Changes to an antibody Fv against a bacterial Rieske domain-containing protein

Target sequence: MSEVEYHPVAKVGDLGEEDVMAVFVGEEEIALYNIEGQYFATHGICTHEDIGLADGFVEGDLIECPLHSACFEIKTGKAVTPPAEIDLKTYPVKVEGDTIYVGVEQSI

Starting Fv, with heavy (HC) and light (LC) chains each numbered sequentially: VH: QVQLVQSGAEVKKPGSSVKVSCKASGYIFTRYYINWVRQAPGQGLEWIGQINPSSGGTNYNAKFQGRVTITVDKSTTTAYMELSSLRSEDTAVYFCAGNYNHLFTNYLAYWGQGTTVTVSS VL: DIQMTQSPSSLSASVGDRVTITCKASQDIDKFLAWYQQKPGKAPKFLIYYTAFRGWGVPDRFSGSGSGTDFTLTISSLQPEDFATYFCQQYYNSPPTFGQGTKLEIK

Backbone model:
């Protein structure tokens, strides 16, 4: 069975509401979002283009890719508008103290 | 695959300079800082400095300030370290190493193979 | 600069042994400590960050613990490929600094 291992990625003060930042677990680039004080995470690279979603625009529950305006639902990773057709992987997020952790599956 | 490939060994005389290259591949070059670390024979590791490839901004260990220059060429994804006024105690293996400049990931994740620099009369 | 002091400086052990290497910082570094493995003639290899988090592909027999000034690296069941020199490194303050290393030799 795969297990989720939580890795520290940011401090709470590093990311404001309605904003996105790039974070990393090993070589995995992850987009971390703050939506009304709750944190969410998706794969950090747009599935339509090889470009970072942290450079995009957060609008409500959507992330817009900066290059071609592909949109994804932040909470589910679902591709919403063309040219986006492939969903983003999502990751569980938890906060302990002032530290934000992102869960990544490990094969054991 | 992230890969850092360094230039070959150098033999230098005291008072001269050396310039070591570090070619990066397998990642977005501006995502990682490039660091230089050296190891004298039989000794531990000593950080020399780093460069942000995006901005060209550098940060040097005070021990080397004034003798070291770290640069990048974004078009070839290559970092360079030049050390001047060489002395025999500068004899070491010089490594380039990469890190993301982020609070939790500011460790040296990827290393070049090393470049031996020998300073002798 | 923050001084990092490792102990022991060298250690002899057999395959299958549990070994522990310690690292002490001259001031509180929170948990901003990394461990590296280096074999003769090779570059250091990253093992662990933030005291306890293994890098990609690092076997789970490697574990780290500690906080503040006192840190440990534990290898739970030593394998032939684990004989190497191990370095700790703080990345709390610039310049990042390394311990002097612990050489782990086969008995």
């Amino acid at each position: 069975m795969s297990e989720v291992e939580y890795h520290p990625v940011a401090k709470v003060g590093d990311l404001g509401e309605e904003d996105v930042m790039a974070v990393f677990v090993g070589e995995e680039e992850i987009a971390l979002y703050n939506i009304e004080g709750q944190y969410f995470a998706t794969h950090g690279i747009c599935t339509h283009e090889d470009i970072g979603l942290a450079d995009g625009f957060v609008e409500g529950d959507l992330i817009e890719c900066p290059l071609h305006s592909a949109c994804f639902e932040i909470k589910t990773g679902k591709a919403v508008t063309p040219p986006a057709e492939i969903d983003l992987k999502t990751y569980p997020v938890k906060v302990e103290g002032d530290t934000i952790y992102v869960g990544v599956e490990q094969s054991i | 695959q992230v890969q850092l490939v360094q230039s070959g060994a150098e033999v230098k005389k005291p008072g001269s300079s050396v310039k070591v290259s570090c070619k990066a591949s397998g990642y977005i070059f501006t995502r990682y800082y490039i660091n230089w670390v050296r190891q004298a024979p039989g000794q531990g590791l000593e950080w020399i400095g780093q460069i942000n490839p995006s901005s060209g901004g550098t940060n040097y260990n005070a021990k080397f300030q004034g003798r070291v220059t770290i640069t990048v060429d974004k078009s070839t994804t290559t970092a360079y370290m030049e050390l001047s006024s060489l002395r025999s105690e500068d004899t070491a293996v010089y490594f380039c190493a990469g890190n993301y400049n982020h609070l939790f990931t500011n460790y040296l994740a990827y290393w070049g193979q090393g470049t031996t620099v020998t300073v002798s009369s | 600069d923050i001084q990092m002091t490792q102990s022991p400086s060298s250690l002899s052990a057999s395959v299958g042994d549990r070994v522990t290497i310690t690292c002490k910082a001259s001031q509180d570094i929170d948990k901003f400590l990394a461990w590296y493995q280096q074999k003769p003639g090779k570059a250091p290899k990253f093992l662990i960050y933030y005291t306890a988090f293994r890098g990609w592909g690092v076997p789970d027999r490697f574990s780290g613990s500690g906080s503040g000034t006192d840190f440990t690296l534990t290898i739970s069941s030593l394998q032939p490929e684990d004989f190497a020199t191990y370095f700790c490194q703080q990345y709390y303050n610039s310049p990042p600094t390394f311990g002097q290393g612990t050489k782990l030799e086969i008995k």

All structures and binding outcomes here are computed predictions, and none comes from an assay.

The HC T105D, LC Y50R, LC F53Y mutant, modelled with the target, is seemingly a weaker binder than the start. Originally HC T105 lies against target F24, LC Y50 against target P8, and LC F53 against target H7 and P8. Added polarity may suit these ring surfaces poorly, but the mutant has no reliable pose to show it.

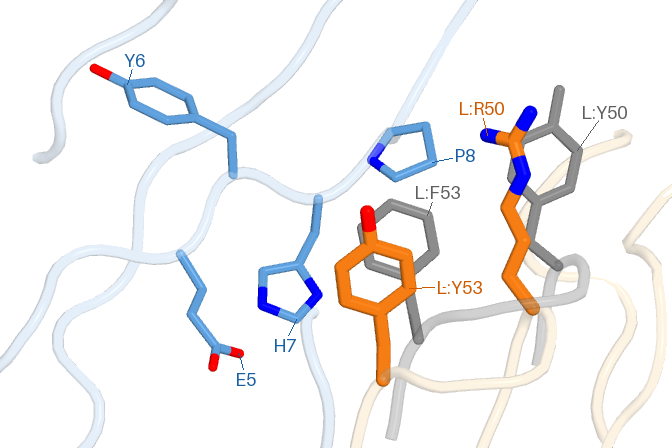
LC F53Y and Y50R near target E5, Y6, H7 and P8, with old side chains gray, new ones orange and target residues blue. The close-ups each come from a single predicted structure, whose polar contacts are dashed; the text counts only contacts that most of the models share.

Together, HC Y32F, L103E and T105Q are predicted to improve binding greatly. HC F32 rests on target F24, where the tyrosine had no lasting contact. In CDR-H3, HC E103 keeps the leucine's packing on target K11 and adds a salt bridge, while HC Q105 trades packing on target F24 for a hydrogen bond to its backbone. Each could contribute, and all three are carried forward.

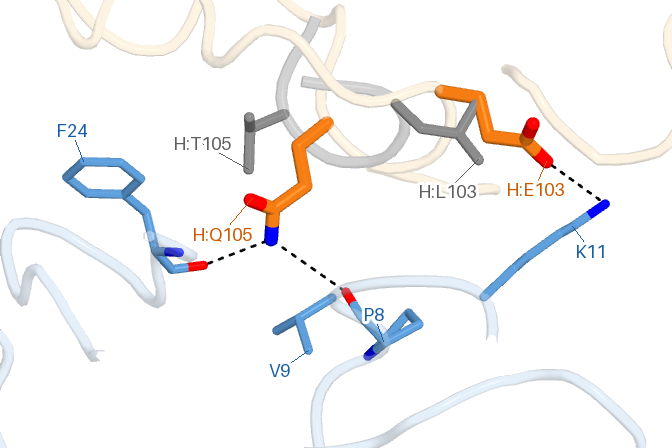
HC T105Q and L103E with target P8, V9, K11 and F24.

The HC R31K, HC F104W, LC Y50F mutant looks, by prediction, like a far worse binder than the best design so far. HC R31 had formed salt bridges with target E29 and D55, HC F104 had nestled among target P8, A10, K11 and T99, and LC Y50 had only grazed target P8. Lysine's shorter reach or tryptophan's bulk could be responsible, though no dependable pose emerges.

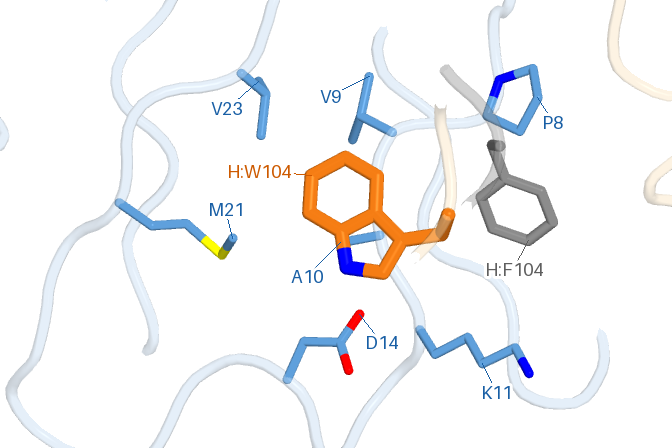
HC F104W with target P8, V9, A10, K11, D14, M21 and V23.

HC R31Y, in CDR-H1, gives a seemingly weaker binder in the model. Tyrosine keeps the arginine's packing on target A22 and F24 but loses the salt bridges to target E29 and D55. This acidic patch probably wants a positive charge, and the arginine stays.

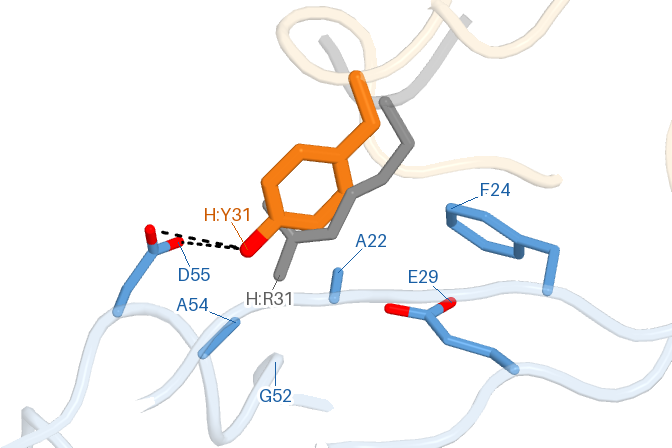
HC R31Y with target A22, F24, E29, G52, A54 and D55.

Introducing HC Y100P, LC Y50N and LC R54K is predicted to impair binding severely. HC Y100 had leaned on target F24 and hydrogen-bonded to the backbone of target G26, while LC Y50 and R54 had only brushed the target. The mutant's placement is uncertain, so the loss cannot be assigned to any one change.

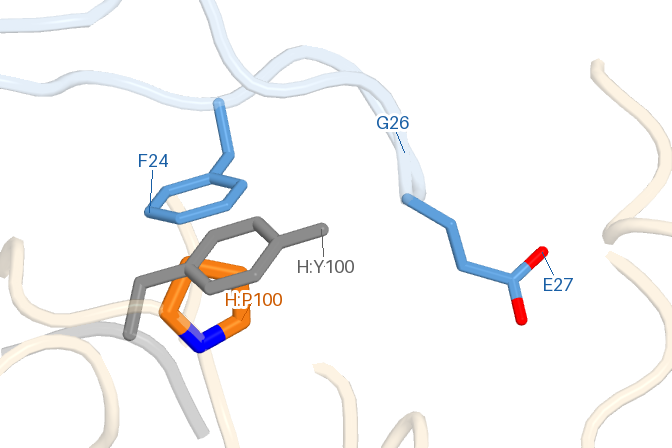
HC Y100P with target F24, G26 and E27.

The LC Y49F mutant looks like a far better binder than the best design so far in the prediction. This framework tyrosine had hydrogen-bonded to target H7 and touched target P8. Phenylalanine instead packs against target H7, V25 and G26, and the pose shifts. HC Y107 gains a hydrogen bond to the backbone of target G26, while HC V2 leaves target E27. Removing the hydroxyl plausibly lets the ring settle on a less polar surface. The change is kept.

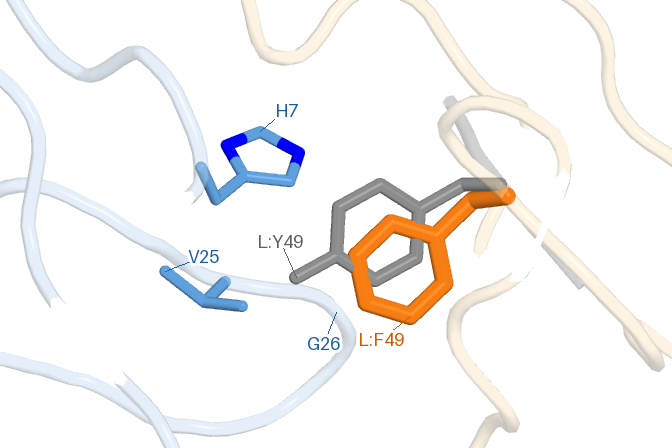
LC Y49F with target H7, V25 and G26, with the old binder laid onto the new pose.

With HC H102D, the modelled binder is seemingly much weaker. The CDR-H3 histidine had barely reached target M21, yet the mutant finds no convincing pose. So faint a contact does not explain the drop.

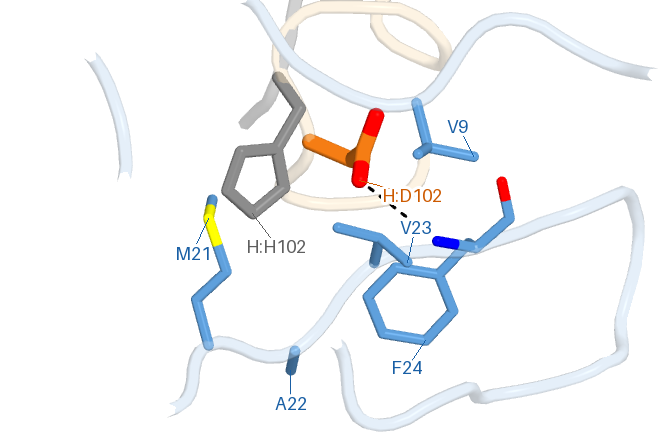
HC H102D with target V9, M21, A22, V23 and F24.

Combining LC F49L, Y50K and F53Y is expected to impair binding sharply. The original rings cover a broad patch: LC F49 on target H7, V25 and G26, LC Y50 on target H7 and P8, and LC F53 on target E5, Y6, H7, V25 and Q106. No trustworthy pose remains, perhaps because leucine and lysine cannot supply the same flat packing surfaces.

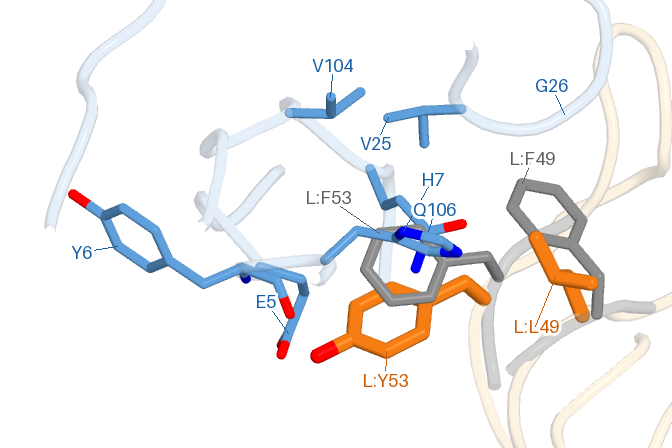
LC F53Y and F49L with target E5, Y6, H7, V25, G26, V104 and Q106, with the mutant laid onto the earlier design's pose.

The HC Q105E mutant looks, as computed, like a worse binder than the best design so far. Glutamine had hydrogen-bonded to the backbone of target V9 and F24 and packed on the latter, whereas glutamate only skims target H7, F24, V25 and G26. The two have nearly the same shape, so the likely cause is replacing an amide that can donate hydrogen bonds with a charged group that cannot.

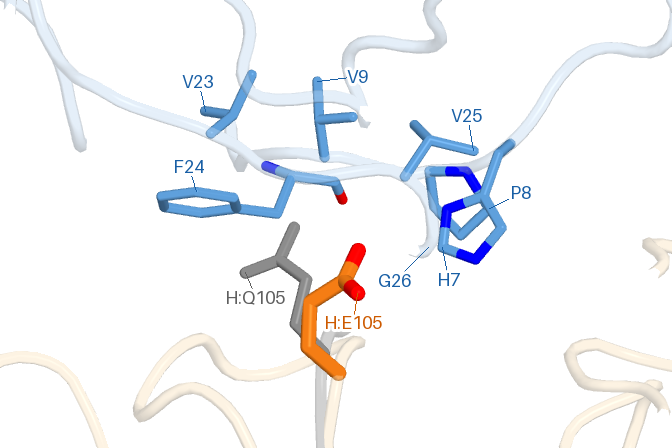
HC Q105E with target H7, P8, V9, V23, F24, V25 and G26.

The HC Y107H, LC F53M, LC R54F mutant is seemingly a much weaker binder when modelled. HC Y107 had hydrogen-bonded to the backbone of target F24 and G26, LC F53 had covered the patch around target H7, and LC R54 had hydrogen-bonded to target Q106 and S107. With no settled pose, these possible losses cannot be separated.

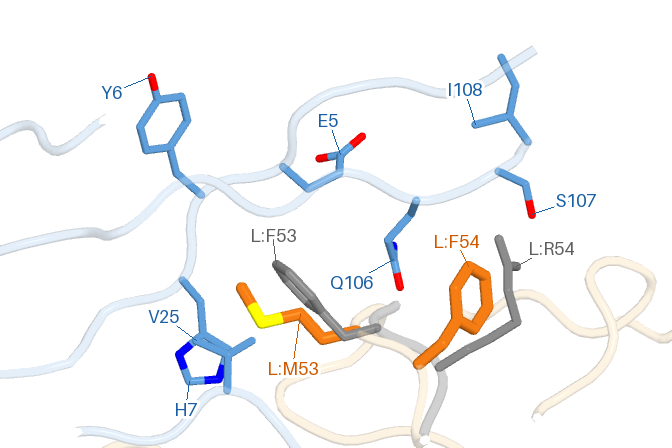
LC F53M and R54F with target E5, Y6, H7, V25, Q106, S107 and I108, with the mutant laid onto the earlier design's pose.

On its own, LC R54Q is predicted to impair binding greatly. The arginine had bonded through its backbone to target Q106 and also engaged the backbone and side chain of target S107. Glutamine holds no steady contact, and LC F46, Y50 and F53 each lose some packing. Arginine's long, donor-rich side chain may anchor CDR-L2 at the target's C-terminal end.

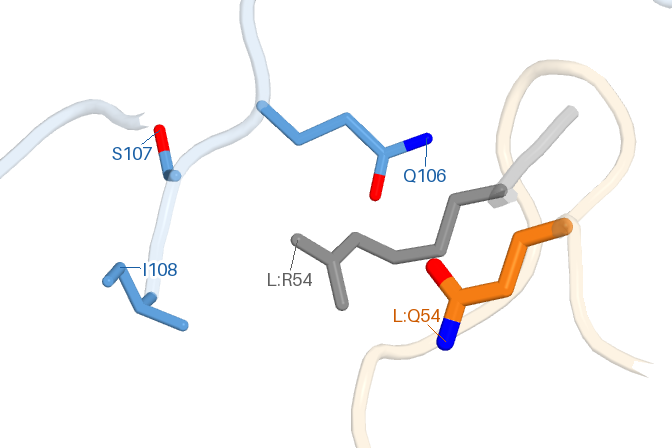
LC R54Q with target Q106, S107 and I108.

The HC T30S, Y100P, H102D mutant looks like a better binder than the best design so far, by prediction. HC P100 packs on target F24 as the tyrosine did, and neither HC S30 nor D102 makes steady contact. The gains appear nearby, with HC R31 packing on target A22, HC F32 on target F24 and HC E103 on target K11. HC H102D fared badly alone and HC Y100P in other company, so context matters. Proline may reshape CDR-H3 to accommodate the aspartate, but no mutant isolates this. All three changes are carried forward.

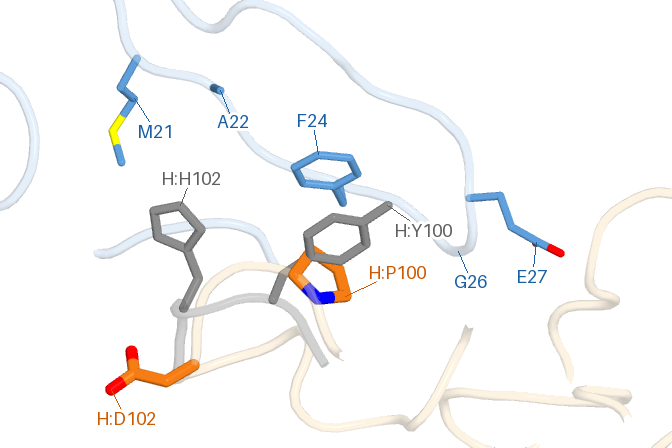
HC H102D and Y100P with target M21, A22, F24, G26 and E27.

With HC F32M, F104A and Y107H, the modelled binder is seemingly far weaker. HC F32 had rested on target F24, HC F104 on target P8 through K11 and T99, and HC Y107 on target G26. The mutant cannot be placed with confidence. Alanine would presumably leave a gap, although the other changes may matter too.

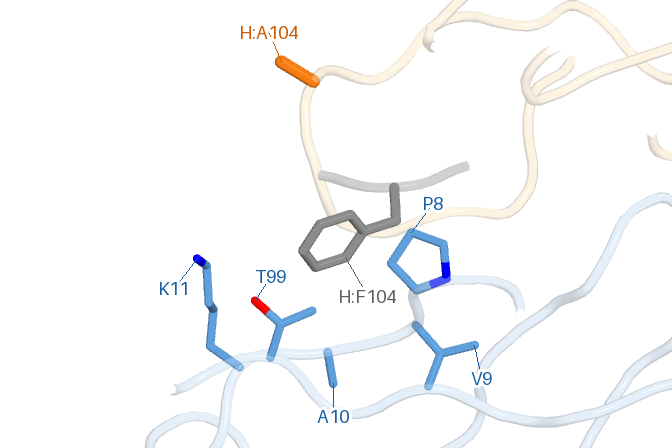
HC F104A with target P8, V9, A10, K11 and T99, with the mutant laid onto the earlier design's pose.

Introducing HC Y27E, HC F104L and LC Y50F is predicted to impair binding substantially. HC Y27 had hydrogen-bonded to target E29 and packed on it and target G52. Glutamate loses all of this, possibly through charge repulsion. HC L104 still covers target P8, V9 and A10 but misses K11 and T99, and LC F50 moves from target H7 and P8 to E5 and H7. A new salt bridge from LC K31 to target E5 evidently does not compensate.

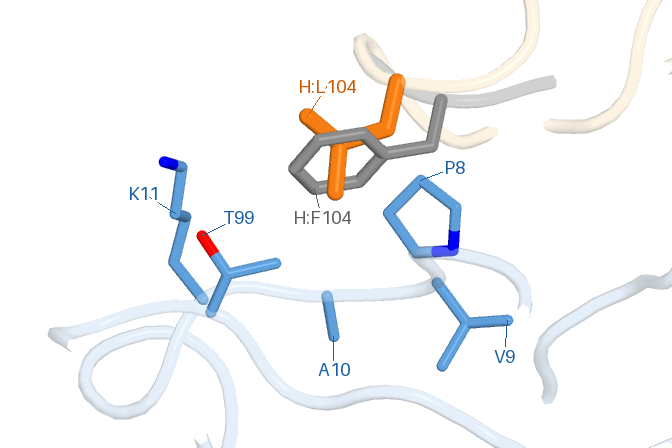
HC F104L with target P8, V9, A10, K11 and T99.

The LC F53Y mutant looks like a worse binder than the best design so far in the model. Tyrosine gains a hydrogen bond to target E5 and touches target Q106, but gives up the phenylalanine's packing on target Y6, V25 and V104. LC R54 and HC Q105 also lose hydrogen bonds. The hydroxyl probably draws the ring away from its hydrophobic seat.

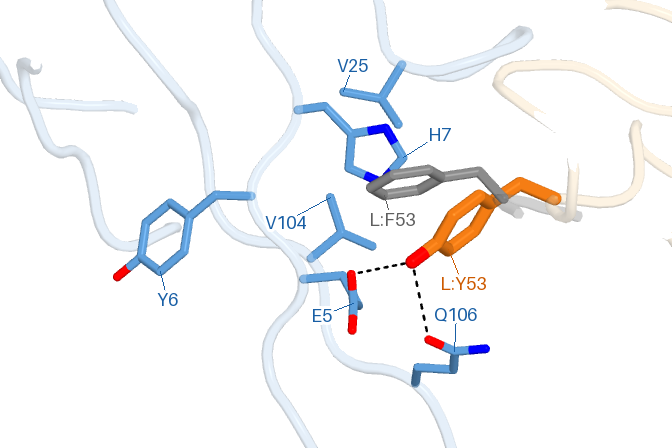
LC F53Y with target E5, Y6, H7, V25, V104 and Q106.

The LC W56R mutant, modelled with the target, is seemingly no different as a binder. Tryptophan had packed on target E27 and E28. Arginine keeps the backbone hydrogen bond and packing at target E27, adds a bond to that residue's backbone and forms a salt bridge with target E28. Meanwhile HC Q105 loses its bond to target F24. Gains and losses may cancel, and the tryptophan stays.

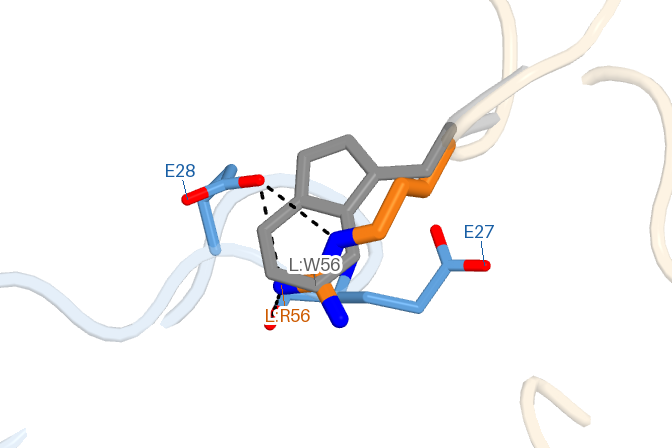
LC W56R with target E27 and E28.

The best design overall carries HC T30S, Y32F, Y100P, H102D, L103E and T105Q with LC Y49F. It has a confidently modelled interface and is predicted to bind far better than the start.

Final sequence: VH: QVQLVQSGAEVKKPGSSVKVSCKASGYIFSRFYINWVRQAPGQGLEWIGQINPSSGGTNYNAKFQGRVTITVDKSTTTAYMELSSLRSEDTAVYFCAGNPNDEFQNYLAYWGQGTTVTVSS VL: DIQMTQSPSSLSASVGDRVTITCKASQDIDKFLAWYQQKPGKAPKFLIFYTAFRGWGVPDRFSGSGSGTDFTLTISSLQPEDFATYFCQQYYNSPPTFGQGTKLEIK

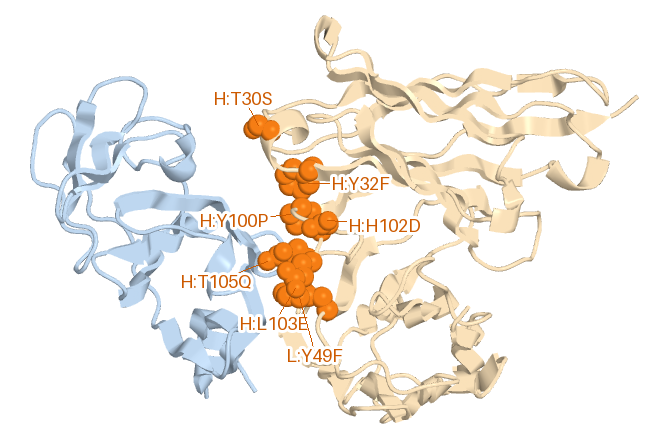
The whole final complex, with the target pale blue, the binder pale orange and side chains that differ from the start as orange spheres.

For this target, the predictions favor phenylalanine at LC 49 and 53, against the patch around target H7 and V25, and at HC 104, against target P8 through K11 and T99. Target F24 is covered by HC F32, P100 and Q105, with glutamine's neutral amide bonding to its backbone. They favor arginine at HC 31 for target E29 and D55, and at LC 54 for target Q106 and S107. The tyrosines at HC 27, HC 107 and LC 50 look worth keeping, though they were changed only in combinations. HC E103 sits against target K11, albeit near the like charge of target D14, and LC 56 accepts tryptophan or arginine.

The predictions disfavor a ring hydroxyl at LC 49 or 53, an acid at HC 105, loss of charge at HC 31 or LC 54, and HC D102 without its accompanying changes. Resizing HC F104 also looks risky, although it was never tried alone.